Stepwise editing of a nanobody against an RrF2 family transcriptional regulator

The starting design was a nanobody (VHH) modelled with its three CDR loops against an RrF2 family transcriptional regulator from Micrococcaceae. All structures were predicted and all binding outcomes inferred from them; nothing was measured.

Target: MRIRAFDDLVLRVLMVLNSQNSDTQITTQALAERVATPYNHVSKAITSLRKLGLVDARRGRNGGVRLTEAGQSATVGAVLRALDDREDVPDCRSAKGDCALLPACGLRSALHCAREAFYQELDGVLIR

Starting design: QVQLQESGGGLVQAGGSLRLSCAASGRTEEIYRMGWFRQAPGTEREFVAAIGRILGFTYYADSVKGRFTISIDKAKNTVYLQMNSLKPEDTAVYYCAAEEVIDEYDDIYYWGQGTQVTVSS

The two are predicted to dock like this:
């Protein structure tokens, strides 16, 4: 099982944010320096984290990025599961079809179960 | 784009309960958070409760913690606000809100028409 580069970046951003005092904000530029990653990639990671409800971001001279209460308690498994968009295979069922008759559907179901088991192993791991 | 339809408001006696519903329709896949705000006459609109669509984390204003419970039915794109132990101070128009993330800083907010909740003493 390979962790995507973007998913790894998201986890590293969360680790940096978790290393801050809970009332400290950090700019996206400072985050990019801390994770040694170009600003645009970190900006996309922050956008993704906002969609997950794990960070807040505010503009202005008193702004920056900080963890939400949810972000402080997030687990590796929960985050990776939420980021999983590698379901590139179309629904094996059409409106009229039956997945039980397709061998490829059986393999995809088995791969789905394996990915879920991977995430379940990480559901107890806090991002620190 | 996104339409929000509230229901469940009404008149209730103090100590009573009421359940609000808000169904989202349209292009809902980008909505990351839904919840409620309220506004009493002569006041600013204030936050009540919200729930994240993806991970299900909940957020409550201090004034409603322990009395209100927010939940979501992802399949129906519907959020619920169970309001227990209602007080006259809870009297307000309750607005459903949904948030869409645009980028690292910007959101779009969608609002319902509001539903009146009146708590008599």
């Amino acid at each position: 099982m390979r962790i995507r580069a973007f998913d790894d970046l998201v986890l590293r951003v969360l680790m940096v944010l978790n290393s801050q005092n809970s009332d400290t904000q950090i700019t996206t530029q400072a985050l990019a320096e801390r994770v040694a990653t170009p600003y645009n990639h970190v900006s996309k990671a922050i956008t993704s984290l906002r969609k997950l409800g794990l960070v807040d971001a505010r503009r202005g001279r008193n702004g920056g990025v900080r963890l939400t209460e949810a972000g402080q308690s997030a687990t590796v498994g929960a985050v990776l599961r939420a980021l999983d968009d590698r379901e590139d295979v179309p629904d094996c069922r059409s409106a009229k079809g039956d997945c039980a008759l397709l061998p490829a559907c059986g393999l995809r179901s088995a791969l789905h179960c394996a990915r879920e088991a991977f995430y379940q192993e990480l559901d107890g791991v806090l991002i620190r | 784009q996104v339409q929000l339809q509230e229901s469940g408001g009404g008149l209730v006696q103090a100590g009573g309960s009421l359940r609000l519903s808000c169904a989202a329709s349209g292009r809902t896949e980008e909505i990351y958070r839904m919840g409620w705000f309220r506004q009493a006459p002569g006041t600013e609109r204030e936050f009540v409760a919200a729930i994240g669509r993806i991970l299900g984390f909940t957020y409550y204003a201090d004034s409603v913690k322990g009395r209100f419970t927010i939940s979501i039915d992802k399949a129906k794109n519907t959020v619920y606000l169970q309001m227990n132990s209602l007080k006259p101070e809870d009297t307000a128009v309750y607005y459903c809100a949904a948030e869409e993330v645009i980028d690292e800083y910007d959101d779009i907010y969608y609002w319902g028409q509001g539903t009146q909740v009146t708590v008599s003493s």

Residues are numbered sequentially along each chain, not by an antibody scheme. CDR3 supplied most of the interface: Glu104 lay against the target helix bearing Ser43 and Thr47, Tyr105 rested on target residues Ala57 to Arg59, and Asp106 and Asp107 paired with target Arg59 and Arg50, respectively. CDR1 met target Arg50 and Lys51, while CDR2 covered a hydrophobic patch formed by target Leu52, Leu54 and Ala70.

Round 1. Y32F+Y105E changed Tyr32, which lay against target Arg50 and Lys51, and Tyr105, which covered target Ala57 to Arg59 and hydrogen-bonded to Thr28. The pair was predicted to be highly detrimental to binding. No reliable pose emerged, so the contacts could not explain the loss.

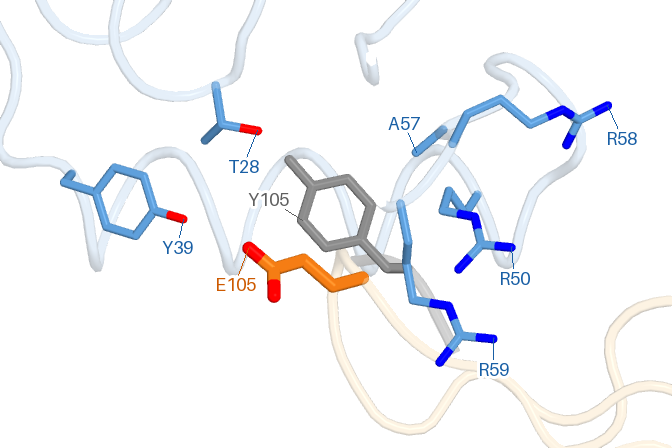
Y105E near target Thr28 and Ala57 to Arg59, with the old side chain in gray, the new one in orange and target residues in blue. In every panel, a dashed line is a polar contact in that particular model; only those that persist from model to model count as bonds in the text.

Round 2. L55I+V101Q replaced Leu55, which touched target Leu54, and Val101, which rested on target Arg50 and Lys51. In silico, affinity declined relative to the starting design. The variant could not be placed with confidence; altered branching at 55 or added polarity at 101 may have disturbed packing.

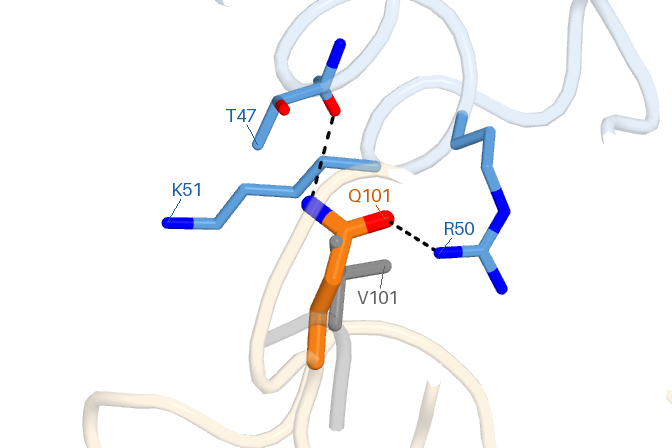
V101Q beside target Thr47, Arg50 and Lys51.

Round 3. L55Y+E104N altered Leu55, next to target Leu54, and Glu104, which hydrogen-bonded to target Tyr39, Ser43 and, through a backbone contact, Thr47. The modelled grip on the target was far looser than before. The pose was uncertain, but a shorter, uncharged asparagine might not sustain the glutamate's bonds, and tyrosine might crowd the hydrophobic patch.

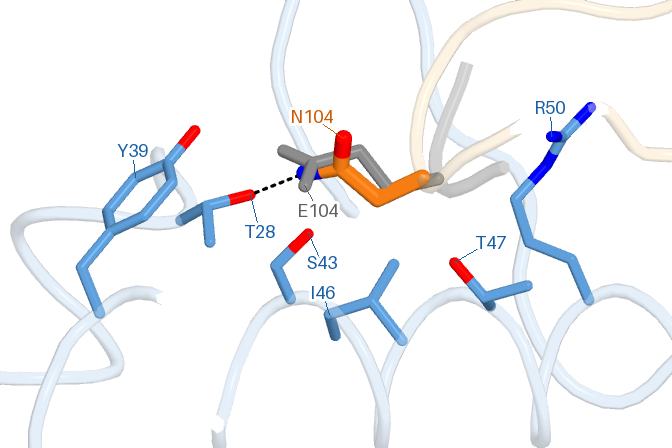
E104N with target Tyr39, Ser43, Ile46 and Thr47.

Round 4. F57Y+Y105V changed Phe57, which sat on target Leu54 and Ala70, and Tyr105, which spanned target Thr28 and Ala57 to Arg59. This binder was predicted to roughly match the starting design and was not kept. Tyr57 preserved the packing, whereas Val105 reached only target Ala57, suggesting that a smaller hydrophobic group could suffice there.

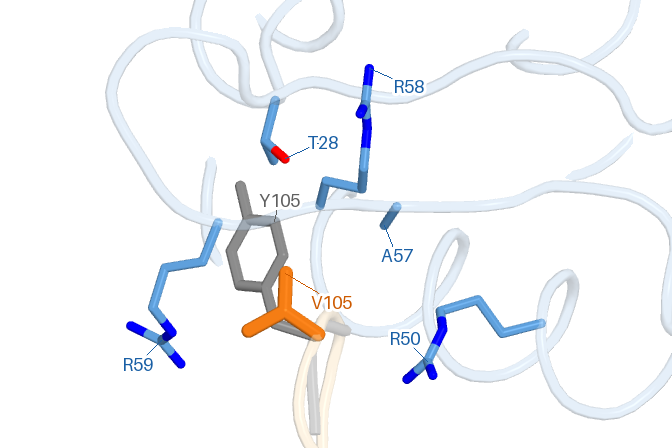
Y105V with target Thr28 and Ala57 to Arg59.

Round 5. Y105H alone replaced the tyrosine contacting target Thr28 and Ala57 to Arg59. It did not appreciably alter computed binding and was set aside. His105 covered the same stretch, although hydrogen bonds from this position to Thr28 and from binder Tyr59 to target Gly53 disappeared. Neither bond therefore seemed essential.

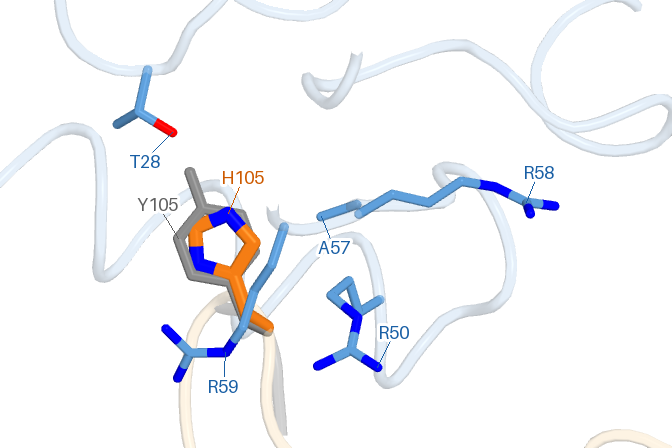
Y105H alongside target Ala57, Arg58 and Arg59.

Round 6. L55Y+V101N changed Leu55, on target Leu54, and Val101, on target Arg50 and Lys51. Applied to the starting design, the edits strongly disfavored predicted binding. There was no trustworthy pose to interpret. Both L55Y variants had fared badly, but each carried a second edit.

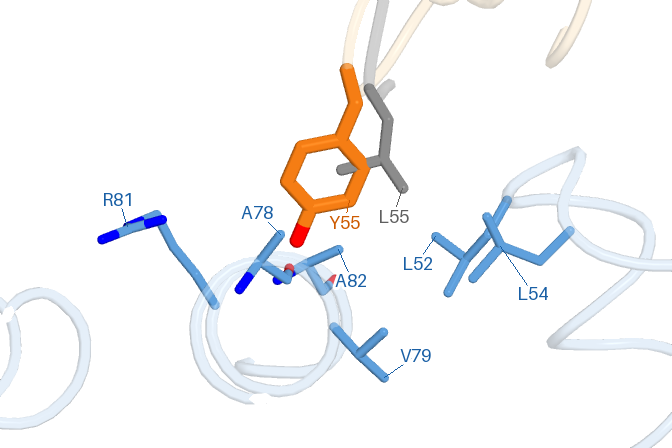
L55Y, laid onto the earlier design's pose, near target Leu52, Leu54, Ala78 and Ala82.

Round 7. Y59S+D107E replaced Tyr59, hydrogen-bonded to the backbone of target Gly53, and Asp107, salt-bridged to target Arg50. The pair was predicted to benefit binding and became the working design. Ser59 made no stable contact, while Glu107 kept the bridge. Arg50 also gained a salt bridge from binder Glu99 and backbone hydrogen bonds with Glu104 and Asp106, as binder Tyr32 left Arg50 and Glu30 released target Lys51. The longer acid may have let CDR3 settle around Arg50, though neither edit was tested alone.

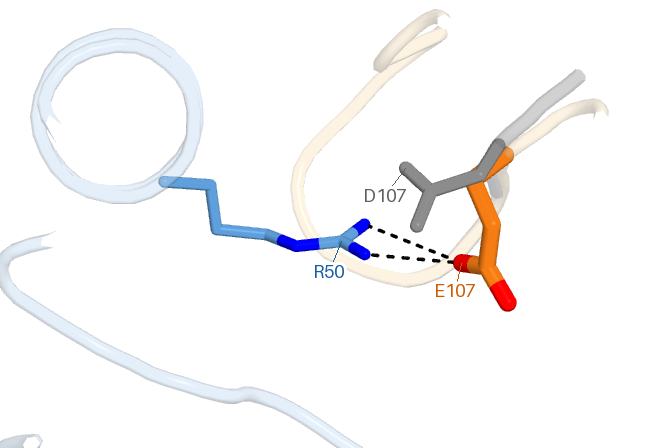
D107E next to target Arg50.

Round 8. R33D+D106G altered Arg33, which grazed target Asp56, and Asp106, which had a salt bridge to target Arg59 and a backbone bond to Arg50. Computed affinity fell below that of the working design. Asp33 had no stable partner, and Gly106 retained only the backbone bond. The lost Arg59 contact, a more flexible loop or the charge reversal at 33 could each have contributed.

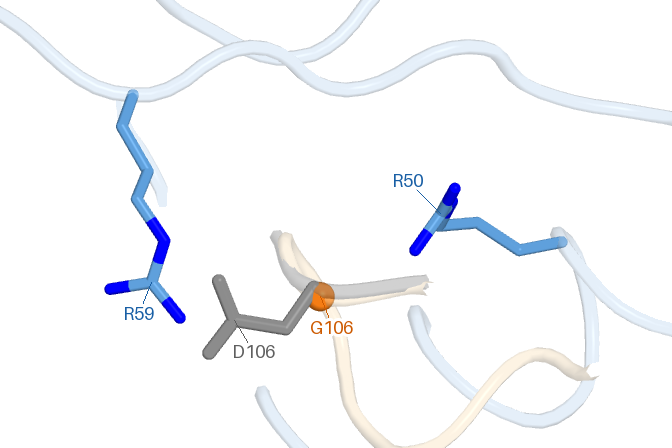
D106G with target Arg50 and Arg59.

Round 9. R33Y+L55F changed Arg33, marginally in contact with target Asp56, and Leu55, now nestled among target Leu52, Leu54 and Ala82. The predicted hold was much weaker. Tyr33 hydrogen-bonded to the backbone of target Gly53, and Phe55 exchanged Leu52 for Ala78. Binder Phe57 lost target Leu54 and Glu99 lost Arg50, although Glu30 regained Lys51. The new rings may have displaced neighboring packing.

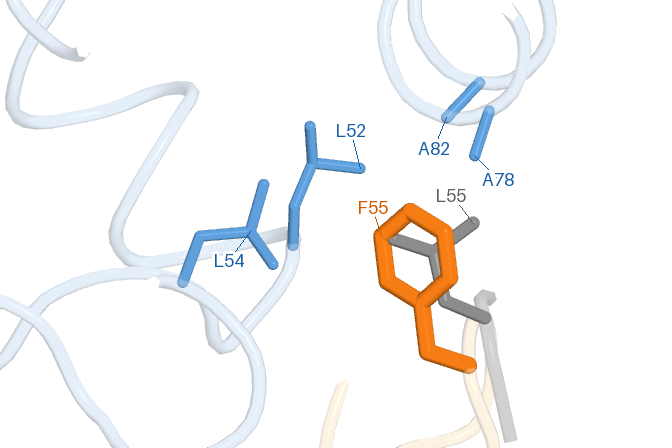
L55F among target Leu52, Leu54, Ala78 and Ala82.

Round 10. E107T removed the glutamate that paired with target Arg50. In the model, this binder performed about as well as the working design, which was retained. Thr107 hydrogen-bonded to Arg50, the bridge from binder Glu99 lapsed, and Glu104 traded its Arg50 backbone bond for a bond to target Thr28. A neutral polar partner apparently sufficed at 107.

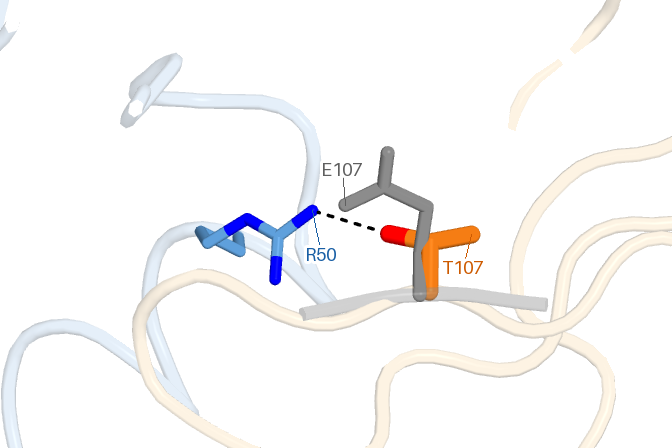
E107T beside target Arg50.

Round 11. I54M+Y105E replaced Ile54, against target Leu52, and Tyr105, against target Thr28 and Ala57 to Arg59. The edits sharply reduced predicted binding. Met54 still met Leu52, but Glu105 only brushed target Arg50 and Arg59, and binder Glu99 lost its bridge. As Y105E also appeared in round 1, lost packing at 105 was a plausible cause, with no salt bridge forming to compensate.

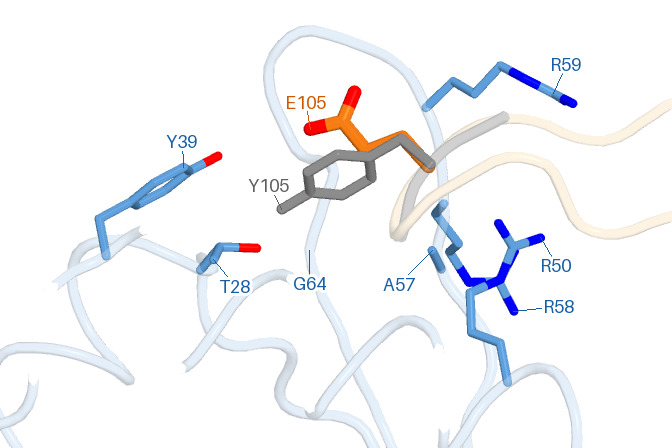
Y105E near target Thr28, Arg50 and Ala57 to Arg59.

Round 12. D103S changed Asp103, which made a backbone hydrogen bond to target Arg50. The edit was computed to be essentially binding-neutral and was not carried forward. Ser103 kept that bond, though binder Asp106 lost its own, implying that the carboxylate at 103 contributed little.

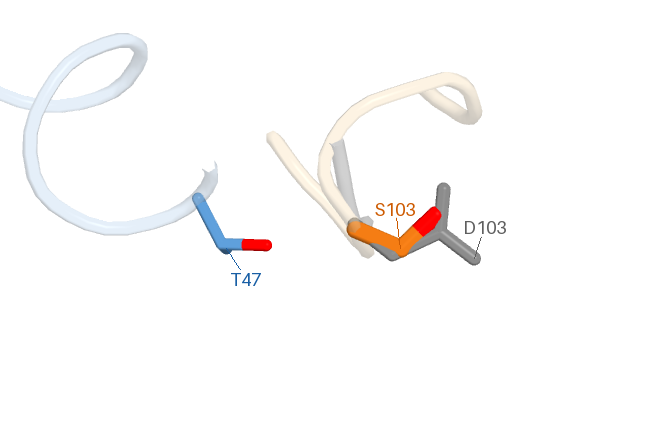
D103S near target Thr47.

Round 13. D106S replaced the aspartate that engaged target Arg59 and Arg50. It was predicted to be about neutral for binding, leaving the working design unchanged. Ser106 kept the Arg50 backbone bond and hydrogen-bonded to Arg59, perhaps standing in for the salt bridge. Binder Glu104 switched a hydrogen bond from target Tyr39 to Thr28.

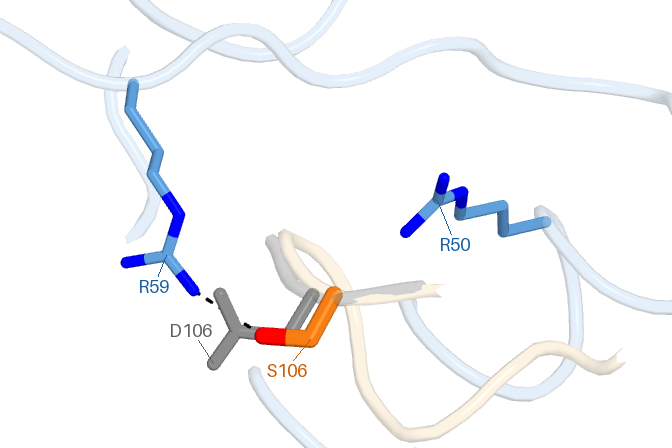
D106S with target Arg50 and Arg59.

Round 14. V101I+Y105F enlarged Val101, on target Arg50 and Lys51, and removed the hydroxyl of Tyr105, a residue hydrogen-bonded to target Thr28. In silico, affinity improved, and both edits entered the working design. Ile101 and Phe105 kept their predecessors' packing partners. Binder Glu104 engaged Thr28 in place of Tyr39, and Glu99 lost its Arg50 bridge. Better nonpolar fit may explain the gain, which could not be assigned to either edit.

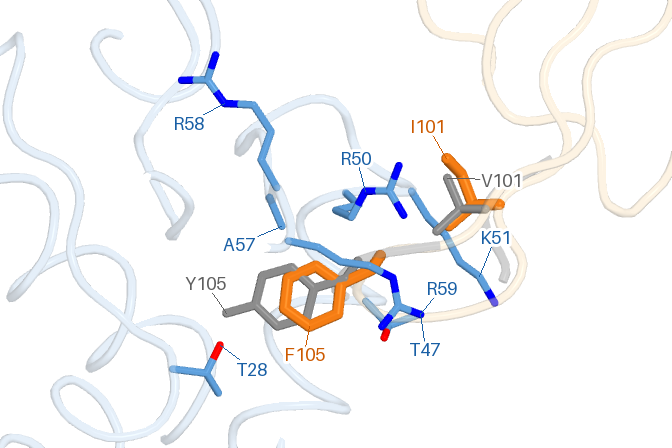
V101I+Y105F with target Arg50, Lys51 and Ala57 to Arg59.

Round 15. Y32D replaced Tyr32, which leaned on target Lys51. The modelled grip was tighter than before, and the edit was kept. Asp32 stayed against Lys51 and added a salt bridge, while binder Ile101 gained a backbone hydrogen bond to the same lysine. Charge complementarity was the likely reason.

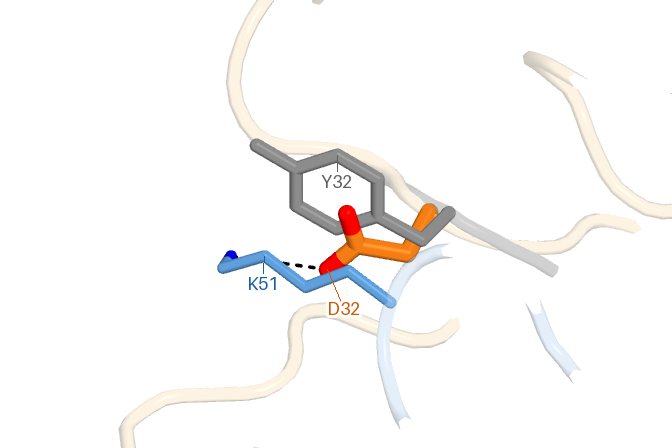
Y32D beside target Lys51.

Round 16. D103V+E104D changed Asp103, with its backbone bond to target Arg50, and Glu104, which contacted target Thr28, Ser43, Ile46, Thr47 and Arg50. This binder was predicted to fall far short of the working design. Val103 merely skimmed Thr47, and Asp104 kept only the Ser43 hydrogen bond. Aspartate was probably too short despite its identical charge, although valine may also have distorted the loop.

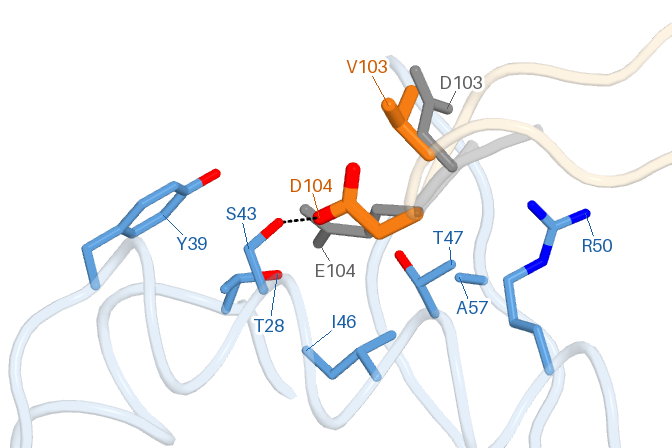
D103V+E104D with target Thr28, Ser43, Ile46, Thr47 and Arg50.

Round 17. I102K replaced Ile102, which scarcely reached target Thr47. The edit left predicted binding about the same and was not adopted. Lys102 was equally peripheral, which probably explained the tolerance.

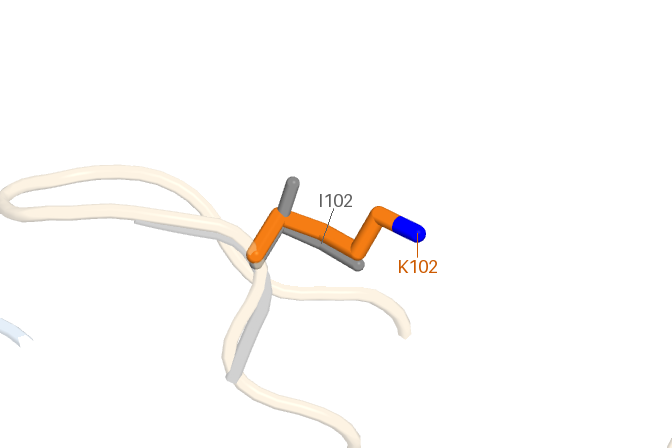
I102K, with no target residue close enough to be drawn.

The best design overall was that of round 15, carrying Y32D+Y59S+V101I+Y105F+D107E. It was predicted to bind far better than the starting design, with moderate confidence in the modelled interface.

Final design: QVQLQESGGGLVQAGGSLRLSCAASGRTEEIDRMGWFRQAPGTEREFVAAIGRILGFTSYADSVKGRFTISIDKAKNTVYLQMNSLKPEDTAVYYCAAEEIIDEFDEIYYWGQGTQVTVSS

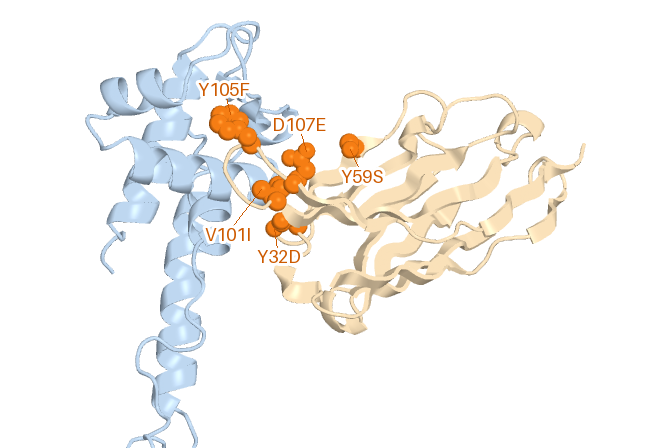
The final complex, with the target in pale blue, the binder in pale orange and side chains that differ from the start as orange spheres.

Overall, the predictions favored a binder that met target Arg50, Lys51 and Arg59 with well-placed acids and nonpolar packing. Aspartate at binder position 32 gave the only gain traced to a single edit. Asp106 and Glu107 paired with the arginines, although serine and threonine, respectively, served about as well. Position 104 appeared to need the reach of glutamate to span target Thr28, Ser43 and Ile46. Position 105 suited an uncharged side chain able to pack, with phenylalanine in the best design, and position 101 suited a branched hydrophobic one. Binder Ile54, Leu55 and Phe57 covered the hydrophobic patch, while 102 tolerated lysine and 103 serine.

The predictions disfavored variants with glutamate at 105, shorter side chains at 104, amides at 101, glycine at 106, or replacements of Arg33 or Leu55, especially aromatic ones at 55. These cautions all came from paired edits, so the share of each remained uncertain.